# Mutations in a nanobody designed against a CARD domain-containing protein

Target, the CARD domain-containing protein of Oryzias melastigma: FSAQNLREIRPKFIENVSDPTLKKLLLKLRQCEVITSNEEEKVRAPELKSERARILFDTVKNKGEKASSILMKSLQEEDEFCFDNLMLGIDQ

Starting nanobody, numbered sequentially along the chain: QVQLVESGGGSVQAGGSLRLSCAASGYTLSGYQVAWFRQAPGKGDERVAVINWNSGTTNYADSVKGRFTISQDNAKNTVYLQMNSLKPEDTALYYCASQDVSGENFGEINWGQGTQVTVSS

A model of the two together, with the target as the first chain:
């Protein structure tokens, strides 16, 4: 996933990802060692789901395109409906 | 080299129909989402329809629901947009894009160049 594509996905991901899906993504990303235990704690700390989603997305994005592709593949596996609505959702 | 090429645009009277084609070459659309966009003069781009090639799942913009149908032809590696009950407001440059959603180039987007549709009253 390119930086431009991720920029367009970011607000839609934060707004639309469900809390159960977010928890599953955290488990998968820890299992794949994309995020550290310290990073997982930071993602889990806020009370607001939108802040947890924001921190997760930005943490993974800052690790590069391979990490971002693992996040998006994990989203597809855990919530195909959410994933499908993010793809080619570019409003340009 | 990979390409998406649109065809089937033209001029038509209001109430008429057109079918647009989006043909991929250099790759198979298996594992892709394919969408049709349009850009009207002085407006931003609008996604009008999308299809997931593997699942067949479709989605439409409210402005075209019931009038436009997106479909696929596996043998021709082609996506179609059937446009019925055309209105002058449908006048735009129509273009397609594909995004890899299951393959080795996961997330990569290929853009078409577009085909013009003009609907006159």
């Amino acid at each position: 996933f390119s930086a431009q594509n991720l920029r367009e996905i970011r607000p839609k991901f934060i707004e639309n990802v469900s809390d159960p899906t977010l928890k599953k993504l955290l488990l998968k990303l820890r299992q794949c060692e994309v995020i550290t235990s310290n990073e997982e704690e930071k993602v889990r700390a806020p009370e607001l789901k939108s802040e947890r989603a924001r921190i997760l997305f930005d943490t993974v994005k800052n690790k590069g395109e391979k990490a971002s592709s693992i996040l998006m593949k994990s989203l597809q596996e855990e919530d195909e409906f959410c994933f499908d609505n993010l793809m080619l959702g570019i409003d340009q | 080299q990979v390409q998406l090429v649109e065809s089937g645009g033209g001029s038509v009277q209001a109430g008429g129909s057109l079918r647009l084609s989006c043909a991929a070459s250099g790759y198979t659309l298996s594992g892709y989402q394919v969408a049709w966009f349009r850009q009207a003069p002085g407006k931003g781009d609008e996604r009008v329809a999308v299809i997931n090639w593997n699942s067949g799942t479709t989605n439409y913009a409210d402005s075209v629901k019931g009038r436009f149908t997106i479909s696929q032809d596996n043998a021709k590696n082609t996506v179609y947009l059937q446009m019925n009950s055309l209105k002058p407001e449908d006048t735009a440059l129509y273009y397609c894009a594909s995004q890899d959603v299951s393959g080795e180039n996961f997330g990569e987007i290929n853009w078409g160049q577009g085909t013009q549709v003009t609907v006159s009253s």

All structures and binding effects here are computed predictions, and experiments might show otherwise.

1. F106M replaces a CDR3 phenylalanine that lies against the target's Phe1, Ser69, Met72, Lys73 and Phe83. By the model's reckoning, the mutant is a far weaker binder than its parent sequence, the starting nanobody. No reliable bound arrangement emerges. Methionine is hydrophobic, but a flexible chain probably cannot supply the broad, rigid surface of a ring.

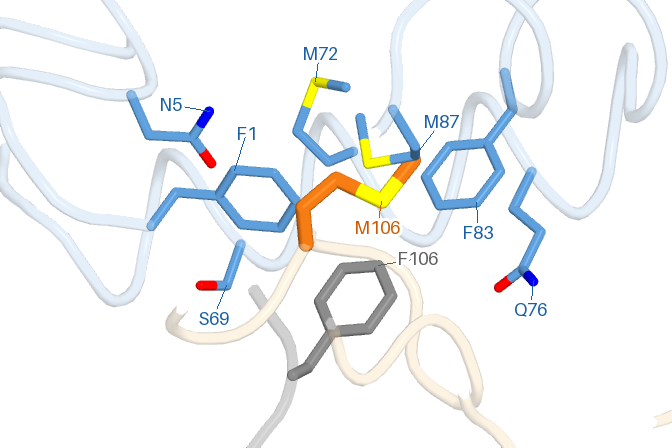
F106M overlaid on the parent's pose near target Phe1, Met72 and Phe83, with the old side chain gray, the new one orange and target residues blue. Here and below, any dashes link polar atoms that lie close in one sampled model; the text goes by what most predictions agree on, which may be fewer bonds.

2. F106W puts a larger aromatic group in place of the same phenylalanine, between the target's Phe1, Met72 and Phe83. The predicted outcome for engagement of the target is a large loss. The model again finds no dependable placement. Aromatic character is evidently not enough, and the fused rings may be too wide for the site.

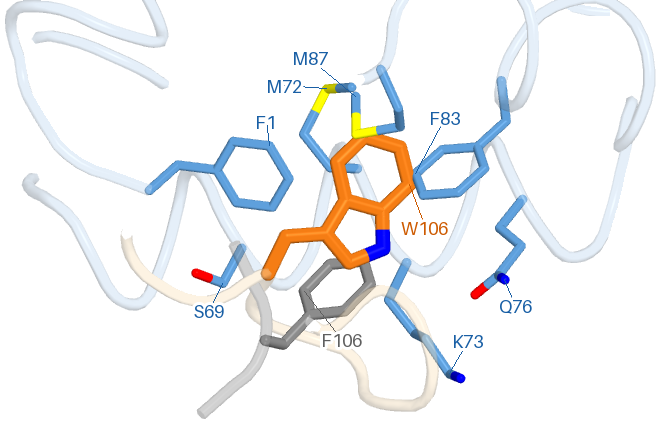
F106W overlaid on the parent's pose near target Phe1, Met72, Lys73 and Phe83.

3. N59F changes a CDR2 asparagine that only grazes the target's Asn85. Taken on its own, the mutation is predicted to favor binding. The new ring rests against target Phe81, Asp84 and Asn85, probably burying surface that asparagine leaves exposed. Nanobody Arg47 and Asn52 also gain hydrogen bonds to target Asn85 and Asp84, respectively. This mutant becomes the parent sequence.

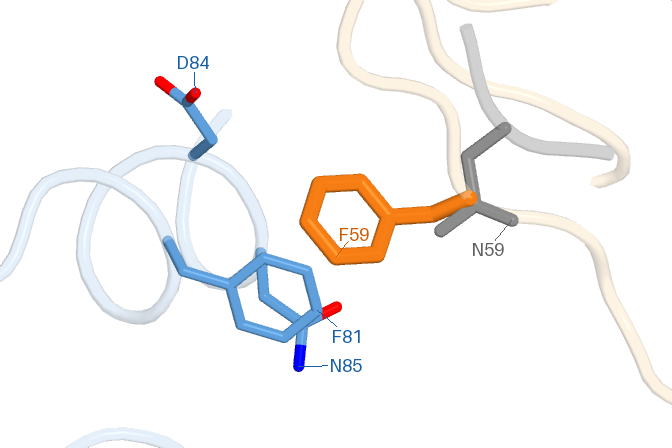
N59F beside target Phe81, Asp84 and Asn85.

4. S102A/F106Y alters two CDR3 residues: Ser102, which brushes the target's Lys73, and Phe106, seated among target Phe1, Met72 and Phe83. Of parent and mutant, neither is predicted to be clearly the better binder. Ala102 makes no lasting contact. Tyr106 keeps the ring contacts and adds hydrogen bonds to target Gln76 and the backbone of Met72 and Lys73. These may only repay the cost of taking a hydroxyl out of water. The parent is retained.

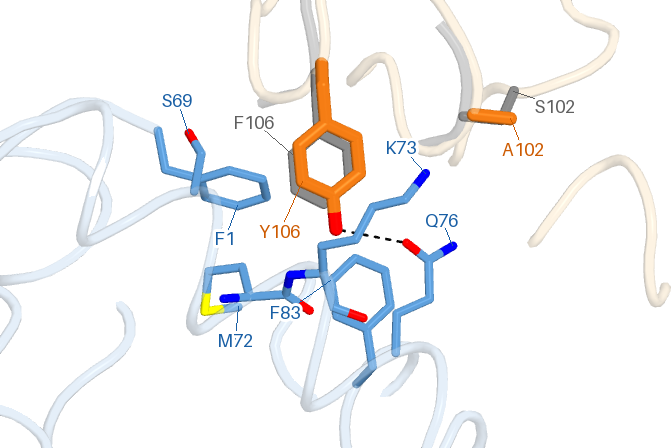
S102A/F106Y near target Phe1, Met72, Lys73, Gln76 and Phe83.

5. S102G/F106V shrinks the same pair, the serine near target Lys73 and the ring against target Met72 and Phe83. Where these mutations are made, predicted affinity falls steeply. The complex has no well-defined geometry. Valine is probably too short to fill the ring's place, and glycine may loosen the loop, though their effects cannot be separated.

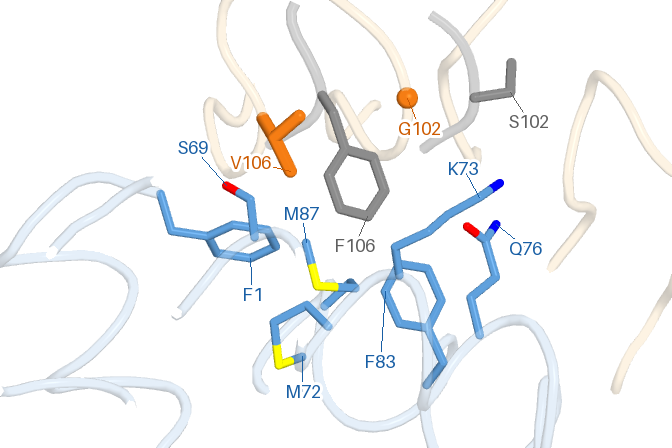
S102G/F106V near target Phe1, Met72, Lys73 and Phe83.

6. Q33V/F59S/F106M/I109W touches all three CDRs. In the parent, Gln33 hydrogen-bonds to target Asp84, Phe59 covers target Phe81, Phe106 meets target Met72 and Phe83, and Ile109 leans on target Leu88. With these mutations, binding is likely to be far poorer. The model cannot settle on a complex. F106M is already very unfavorable alone in mutant 1, so little can be learned about the others.

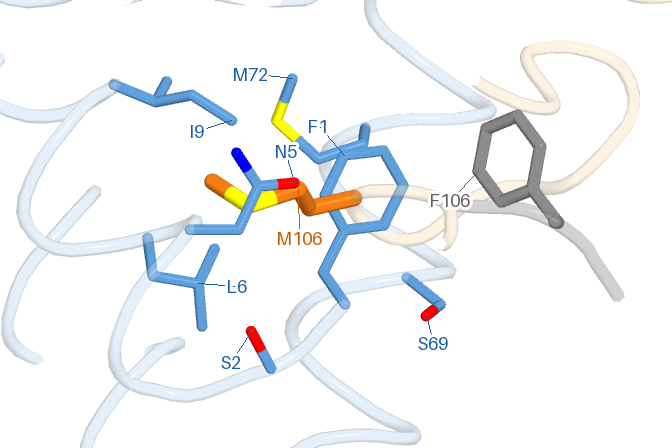
F106M from the combined mutant, overlaid on the parent's pose near target Phe1, Asn5, Leu6 and Met72.

7. F59Y/G107F adds a hydroxyl to the CDR2 ring beside target Phe81, Asp84 and Asn85, and enlarges a CDR3 glycine that skims target Phe1 and Asn5. The model rates the mutant a much weaker binder than the parent sequence. No credible docking results. A bulky ring at 107 could crowd the target's N-terminal end or distort the loop, but the tyrosine may contribute too.

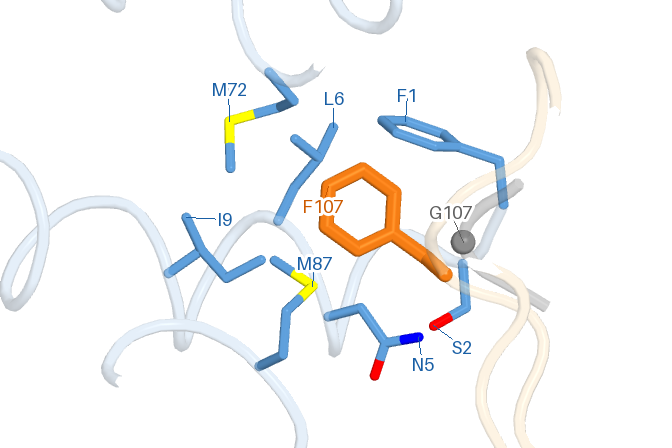
G107F near target Phe1, Ser2, Asn5 and Met87.

8. Q33I/G107N replaces the CDR1 glutamine that hydrogen-bonds to target Asp84 and touches Met87, along with the glycine near target Phe1 and Asn5. The computed outcome is a large improvement in engagement. Ile33 gives up the hydrogen bonding but stays against Asp84 and Met87, where a nonpolar side chain plausibly fits better. Asn107 bonds to the backbone of target Ser2. Nanobody Gly103 and Asn105 gain backbone hydrogen bonds to target Lys73 and Phe1, while nanobody Gln99 loses its bond to target Asn5. Neither mutation can claim the gain alone, and both pass into the new parent sequence.

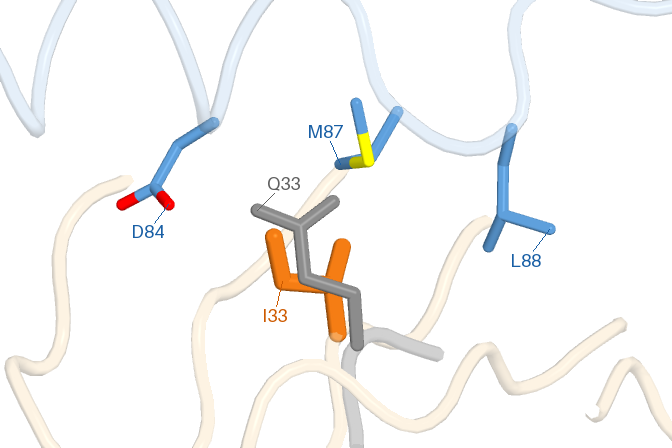
Q33I beside target Asp84, Met87 and Leu88.

9. V101L/F106Y changes two CDR3 residues that share the target's Phe83. Val101 also touches target Met87 and bonds through its backbone to Gln76, while Phe106 reaches target Phe1, Met72, Lys73 and Gln76. Taken together, the mutations are predicted to disfavor binding. Leu101 keeps the nonpolar contacts but not the hydrogen bond, Tyr106 has no persistent partner, and nanobody Gly103 releases target Lys73. Since tyrosine fits in mutant 4, its seating probably depends on the surrounding loop. The parent stands.

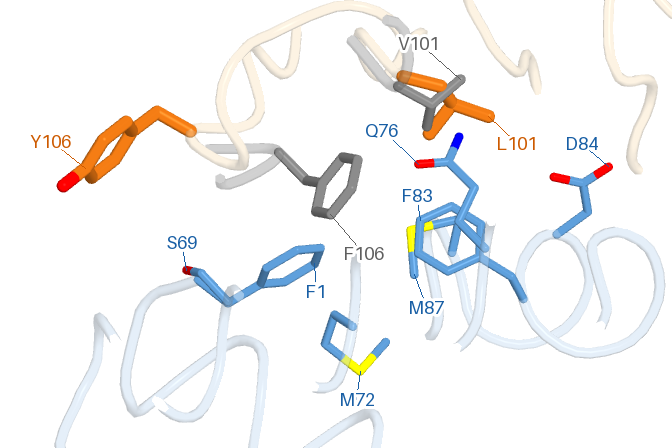
V101L/F106Y near target Phe1, Met72, Gln76, Phe83 and Met87.

10. S55L/F59H acts on CDR2, where Ser55 lies at the fringe of target Asp84 and Phe59 covers target Phe81, Asp84 and Asn85. Of the two sequences, the better predicted binder is the parent. Leu55 reaches target Glu80, and His59 keeps the ring's neighbors while bonding to the Phe81 backbone. However, nanobody Thr57 loses Phe81 and nanobody Asn105 loses target Phe1. Leucine beside a carboxylate and a more polar ring beside Phe81 may both be poor matches.

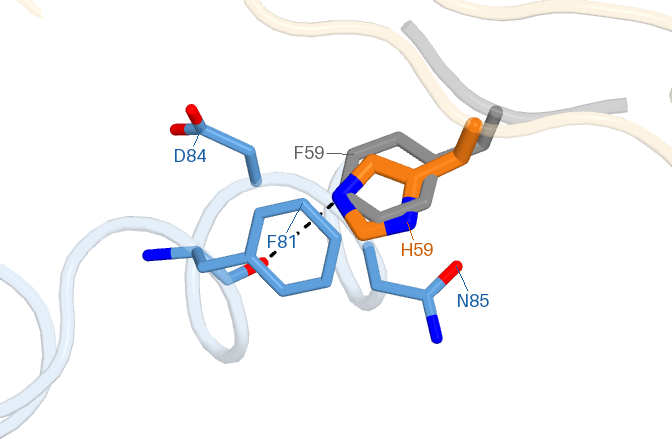
F59H beside target Phe81, Asp84 and Asn85.

11. F59N/V101I/F106L/N107G restores two starting residues and varies two hydrophobic ones. In the parent, Phe59 lies over target Phe81, Asp84 and Asn85, Val101 and Phe106 flank target Phe83, and Asn107 bonds to target Ser2. With these mutations, modelled affinity slips. Asn59 retains only Phe81, and Gly107 makes no stable contact. Ile101 still meets target Phe83 and Met87, but Leu106 shifts toward target Asn5 and Met87, leaving Met72 and Lys73. The loss of both rings is a plausible cause, and the parent is kept.

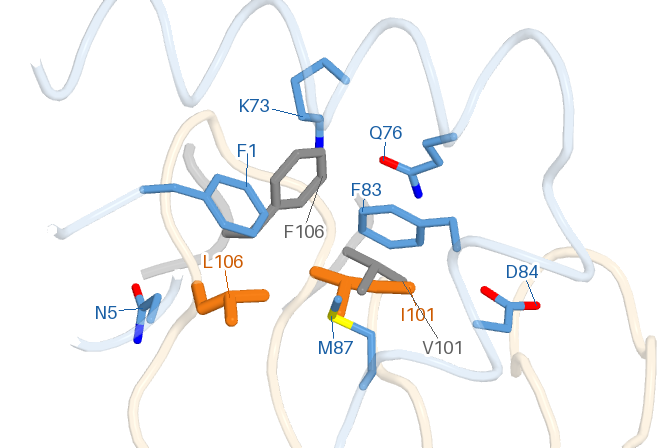
V101I/F106L near target Phe1, Asn5, Lys73, Phe83 and Met87.

12. I33S/I109G trims two isoleucines, one in CDR1 against target Asp84 and Met87, the other in CDR3 and only lightly touching target Asn5 and Leu88. If both are replaced, binding is expected to be much poorer. No trustworthy complex is obtained. Serine probably leaves Met87 poorly covered, and glycine may make CDR3 more mobile.

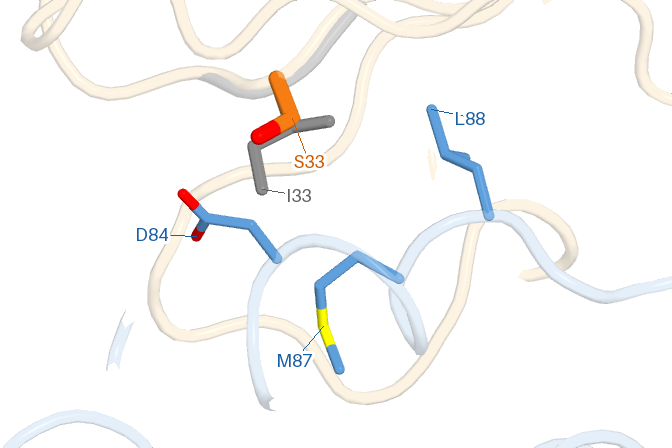
I33S overlaid on the parent's pose near target Asp84, Met87 and Leu88.

13. V101L/S102E/F106Y/N107G reworks CDR3. In the parent, Val101 contacts target Phe83 and Met87, Ser102 grazes target Lys73, Phe106 sits against target Phe1 and Met72, and Asn107 bonds to target Ser2. By the model's reckoning, the mutant is the stronger binder. Leu101 holds Phe83 and Met87 and keeps the backbone bond to target Gln76. Tyr106 hydrogen-bonds to Gln76 and the backbone of Met72 and Lys73, and nanobody Gln99 regains target Asn5.

The only differences from mutant 9 are S102E and N107G, so one or both must turn the result. Glu102 has no steady partner, whereas Gly107 is also present when tyrosine forms these bonds in mutant 4, suggesting that glycine lets the ring settle. All four mutations enter the parent sequence.

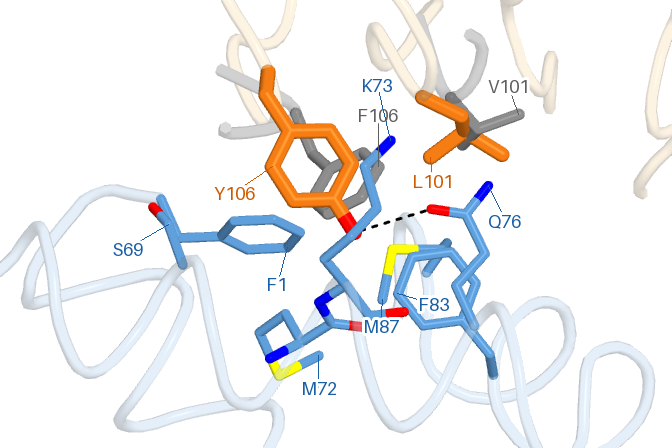
V101L/F106Y near target Phe1, Met72, Lys73, Gln76, Phe83 and Met87.

14. L101R puts a charge in place of the CDR3 leucine that touches target Phe83 and Met87 and bonds through its backbone to Gln76. The predicted result for engagement is a large loss. Arginine forms salt bridges with target Glu80 and Asp84, but the leucine's contacts vanish, as does the bond from nanobody Gln99 to target Asn5. Ion pairs that compete with water apparently do not make up for lost hydrophobic burial.

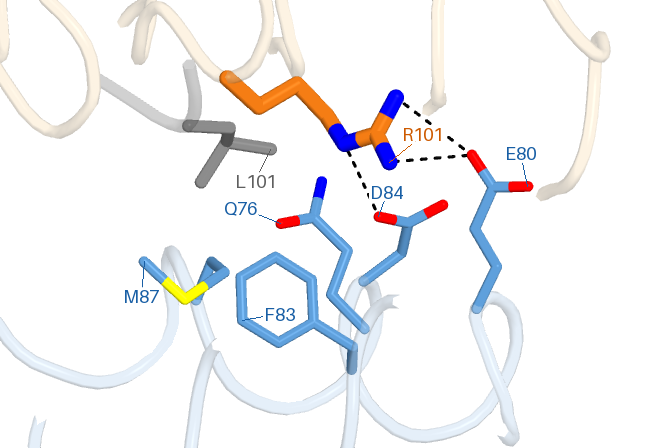
L101R near target Gln76, Glu80, Phe83, Asp84 and Met87.

15. I109W enlarges the CDR3 isoleucine resting against the target's Leu88. Taken on its own, it appears in the model to disfavor binding strongly. The nanobody finds no convincing position on the target. There is probably too little room for an indole beside Leu88, which nanobody Ala35, Phe37 and Gln99 also surround.

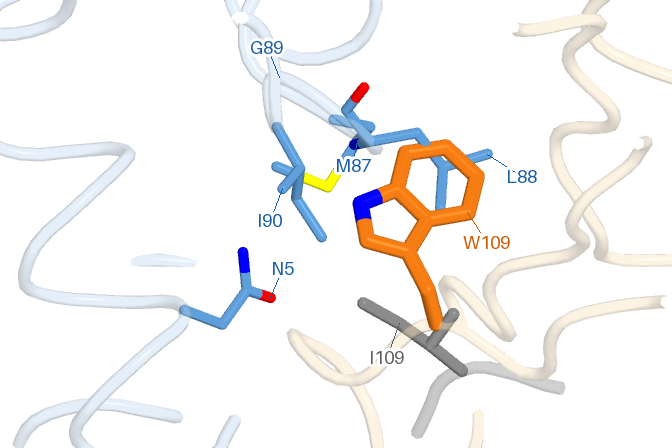
I109W overlaid on the parent's pose near target Asn5, Met87, Leu88 and Ile90.

16. F59N/Q99E/E102D/Y106F changes the ring over target Phe81, the CDR3 glutamine bonded to target Asn5 and the Leu88 backbone, a glutamate without a fixed partner, and the tyrosine bonded to target Met72, Lys73 and Gln76. Between parent and mutant, the prediction favors the parent by a wide margin. The mutant's binding mode is unresolved. Asn59 and Phe106 are both compatible with earlier complexes, which casts some suspicion on Q99E, since glutamate cannot donate a hydrogen bond and would bring charge against Leu88. No mutant isolates it, however.

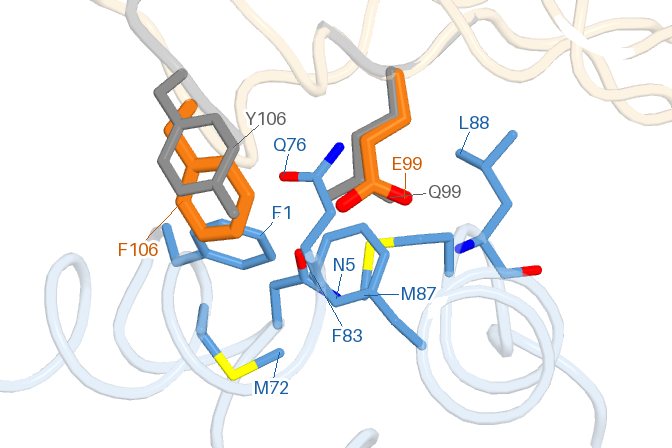
Q99E/Y106F overlaid on the parent's pose near target Asn5, Met72, Gln76 and Leu88.

17. V34A shortens a CDR1 valine that has only marginal contact with the target's Leu88. Where this mutation is made, predicted affinity drops. Alanine touches Leu88 just as lightly, so the contacts do not explain the result. The valine may support the nanobody's own fold.

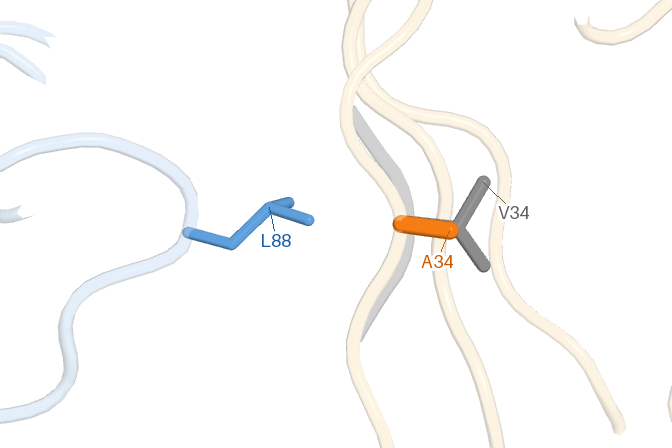
V34A beside target Leu88.

18. A97P/S98T/L101E/Y106H alters CDR3 at two residues on the margin of target Leu88, at the leucine against target Phe83 and Met87, and at the tyrosine against target Phe1, Met72 and Lys73. With these mutations, binding is likely to be far poorer. The model yields no consistent complex. Glutamate would bring charge to a nonpolar patch near target Glu80 and Asp84, proline could disturb the base of the loop, and histidine is shorter than tyrosine. Any of these might contribute.

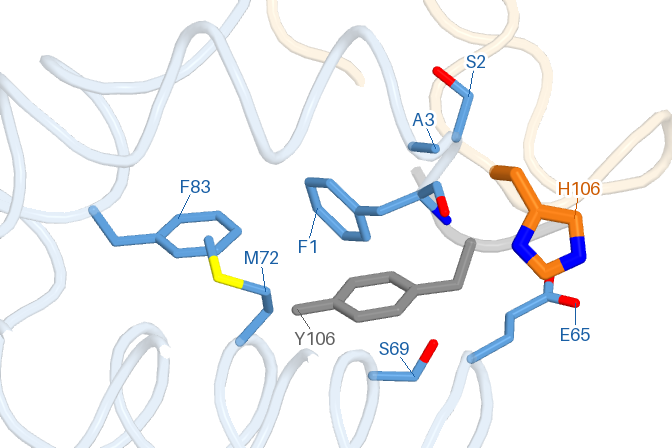
Y106H overlaid on the parent's pose near target Phe1, Ser69, Met72 and Phe83.

19. L101I/Y106L changes the leucine against target Phe83 and Met87 and the tyrosine hydrogen-bonded to target Met72, Lys73 and Gln76. The model judges the mutant a far weaker binder than the parent sequence. Ile101 preserves the leucine's contacts and adds a backbone bond to Lys73. Leu106 touches only target Phe1 and Met87, and nanobody Gln99 loses target Asn5. As in mutant 11, leucine at 106 leaves the Met72 and Lys73 site, making it the likelier cause.

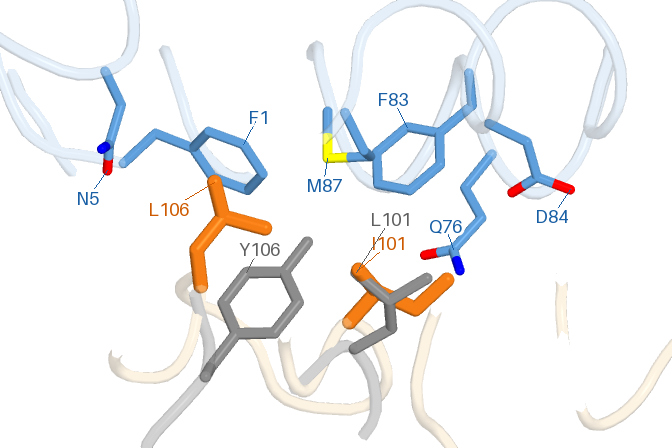
L101I/Y106L with the parent overlaid on the mutant's pose, near target Phe1, Gln76, Phe83 and Met87.

The best design overall is mutant 13, which is predicted to bind far better than the starting nanobody and has a well-defined modelled interface. It carries Q33I/N59F/V101L/S102E/F106Y, with position 107 back at glycine.

Final sequence: QVQLVESGGGSVQAGGSLRLSCAASGYTLSGYIVAWFRQAPGKGDERVAVINWNSGTTFYADSVKGRFTISQDNAKNTVYLQMNSLKPEDTALYYCASQDLEGENYGEINWGQGTQVTVSS

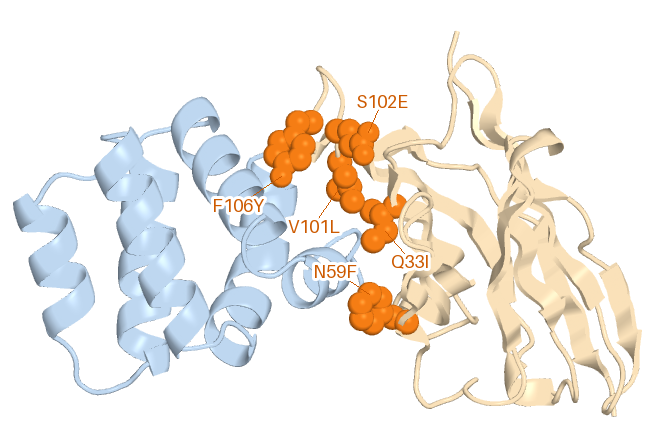
The whole final complex, with the target pale blue, the nanobody pale orange and the side chains that differ from the start as orange spheres.

For this target, the predictions favor nonpolar coverage of its Phe81, Phe83, Met87 and Leu88, with hydrogen bonds around the edges. Nanobody position 106 is best filled by a six-membered aromatic ring against target Phe1, Met72 and Lys73. Phenylalanine serves, as does tyrosine, which forms its extra hydrogen bonds in designs with Gly107. Position 101 calls for an aliphatic residue such as leucine or valine against target Phe83 and Met87, and position 59 for phenylalanine over target Phe81.

Isoleucine at nanobody position 33 appears to suit target Met87, although it is never tested alone. Nanobody Ala35, Phe37, Gln99 and Ile109 enclose target Leu88, while nanobody Arg47, Asn52 and Gln99 supply hydrogen bonds to target Asn85, Asp84 and Asn5, respectively.

On the nanobody, the predictions argue against methionine or tryptophan at 106, arginine at 101, tryptophan at 109 and alanine at 34. Less certainly, because they occur only in combinations, they disfavor valine, leucine or histidine at 106, glutamate at 99 or 101, serine at 33 and a bulky ring at 107. A new hydrogen bond or salt bridge is not expected to help when it comes at the expense of a well-fitted hydrophobic contact.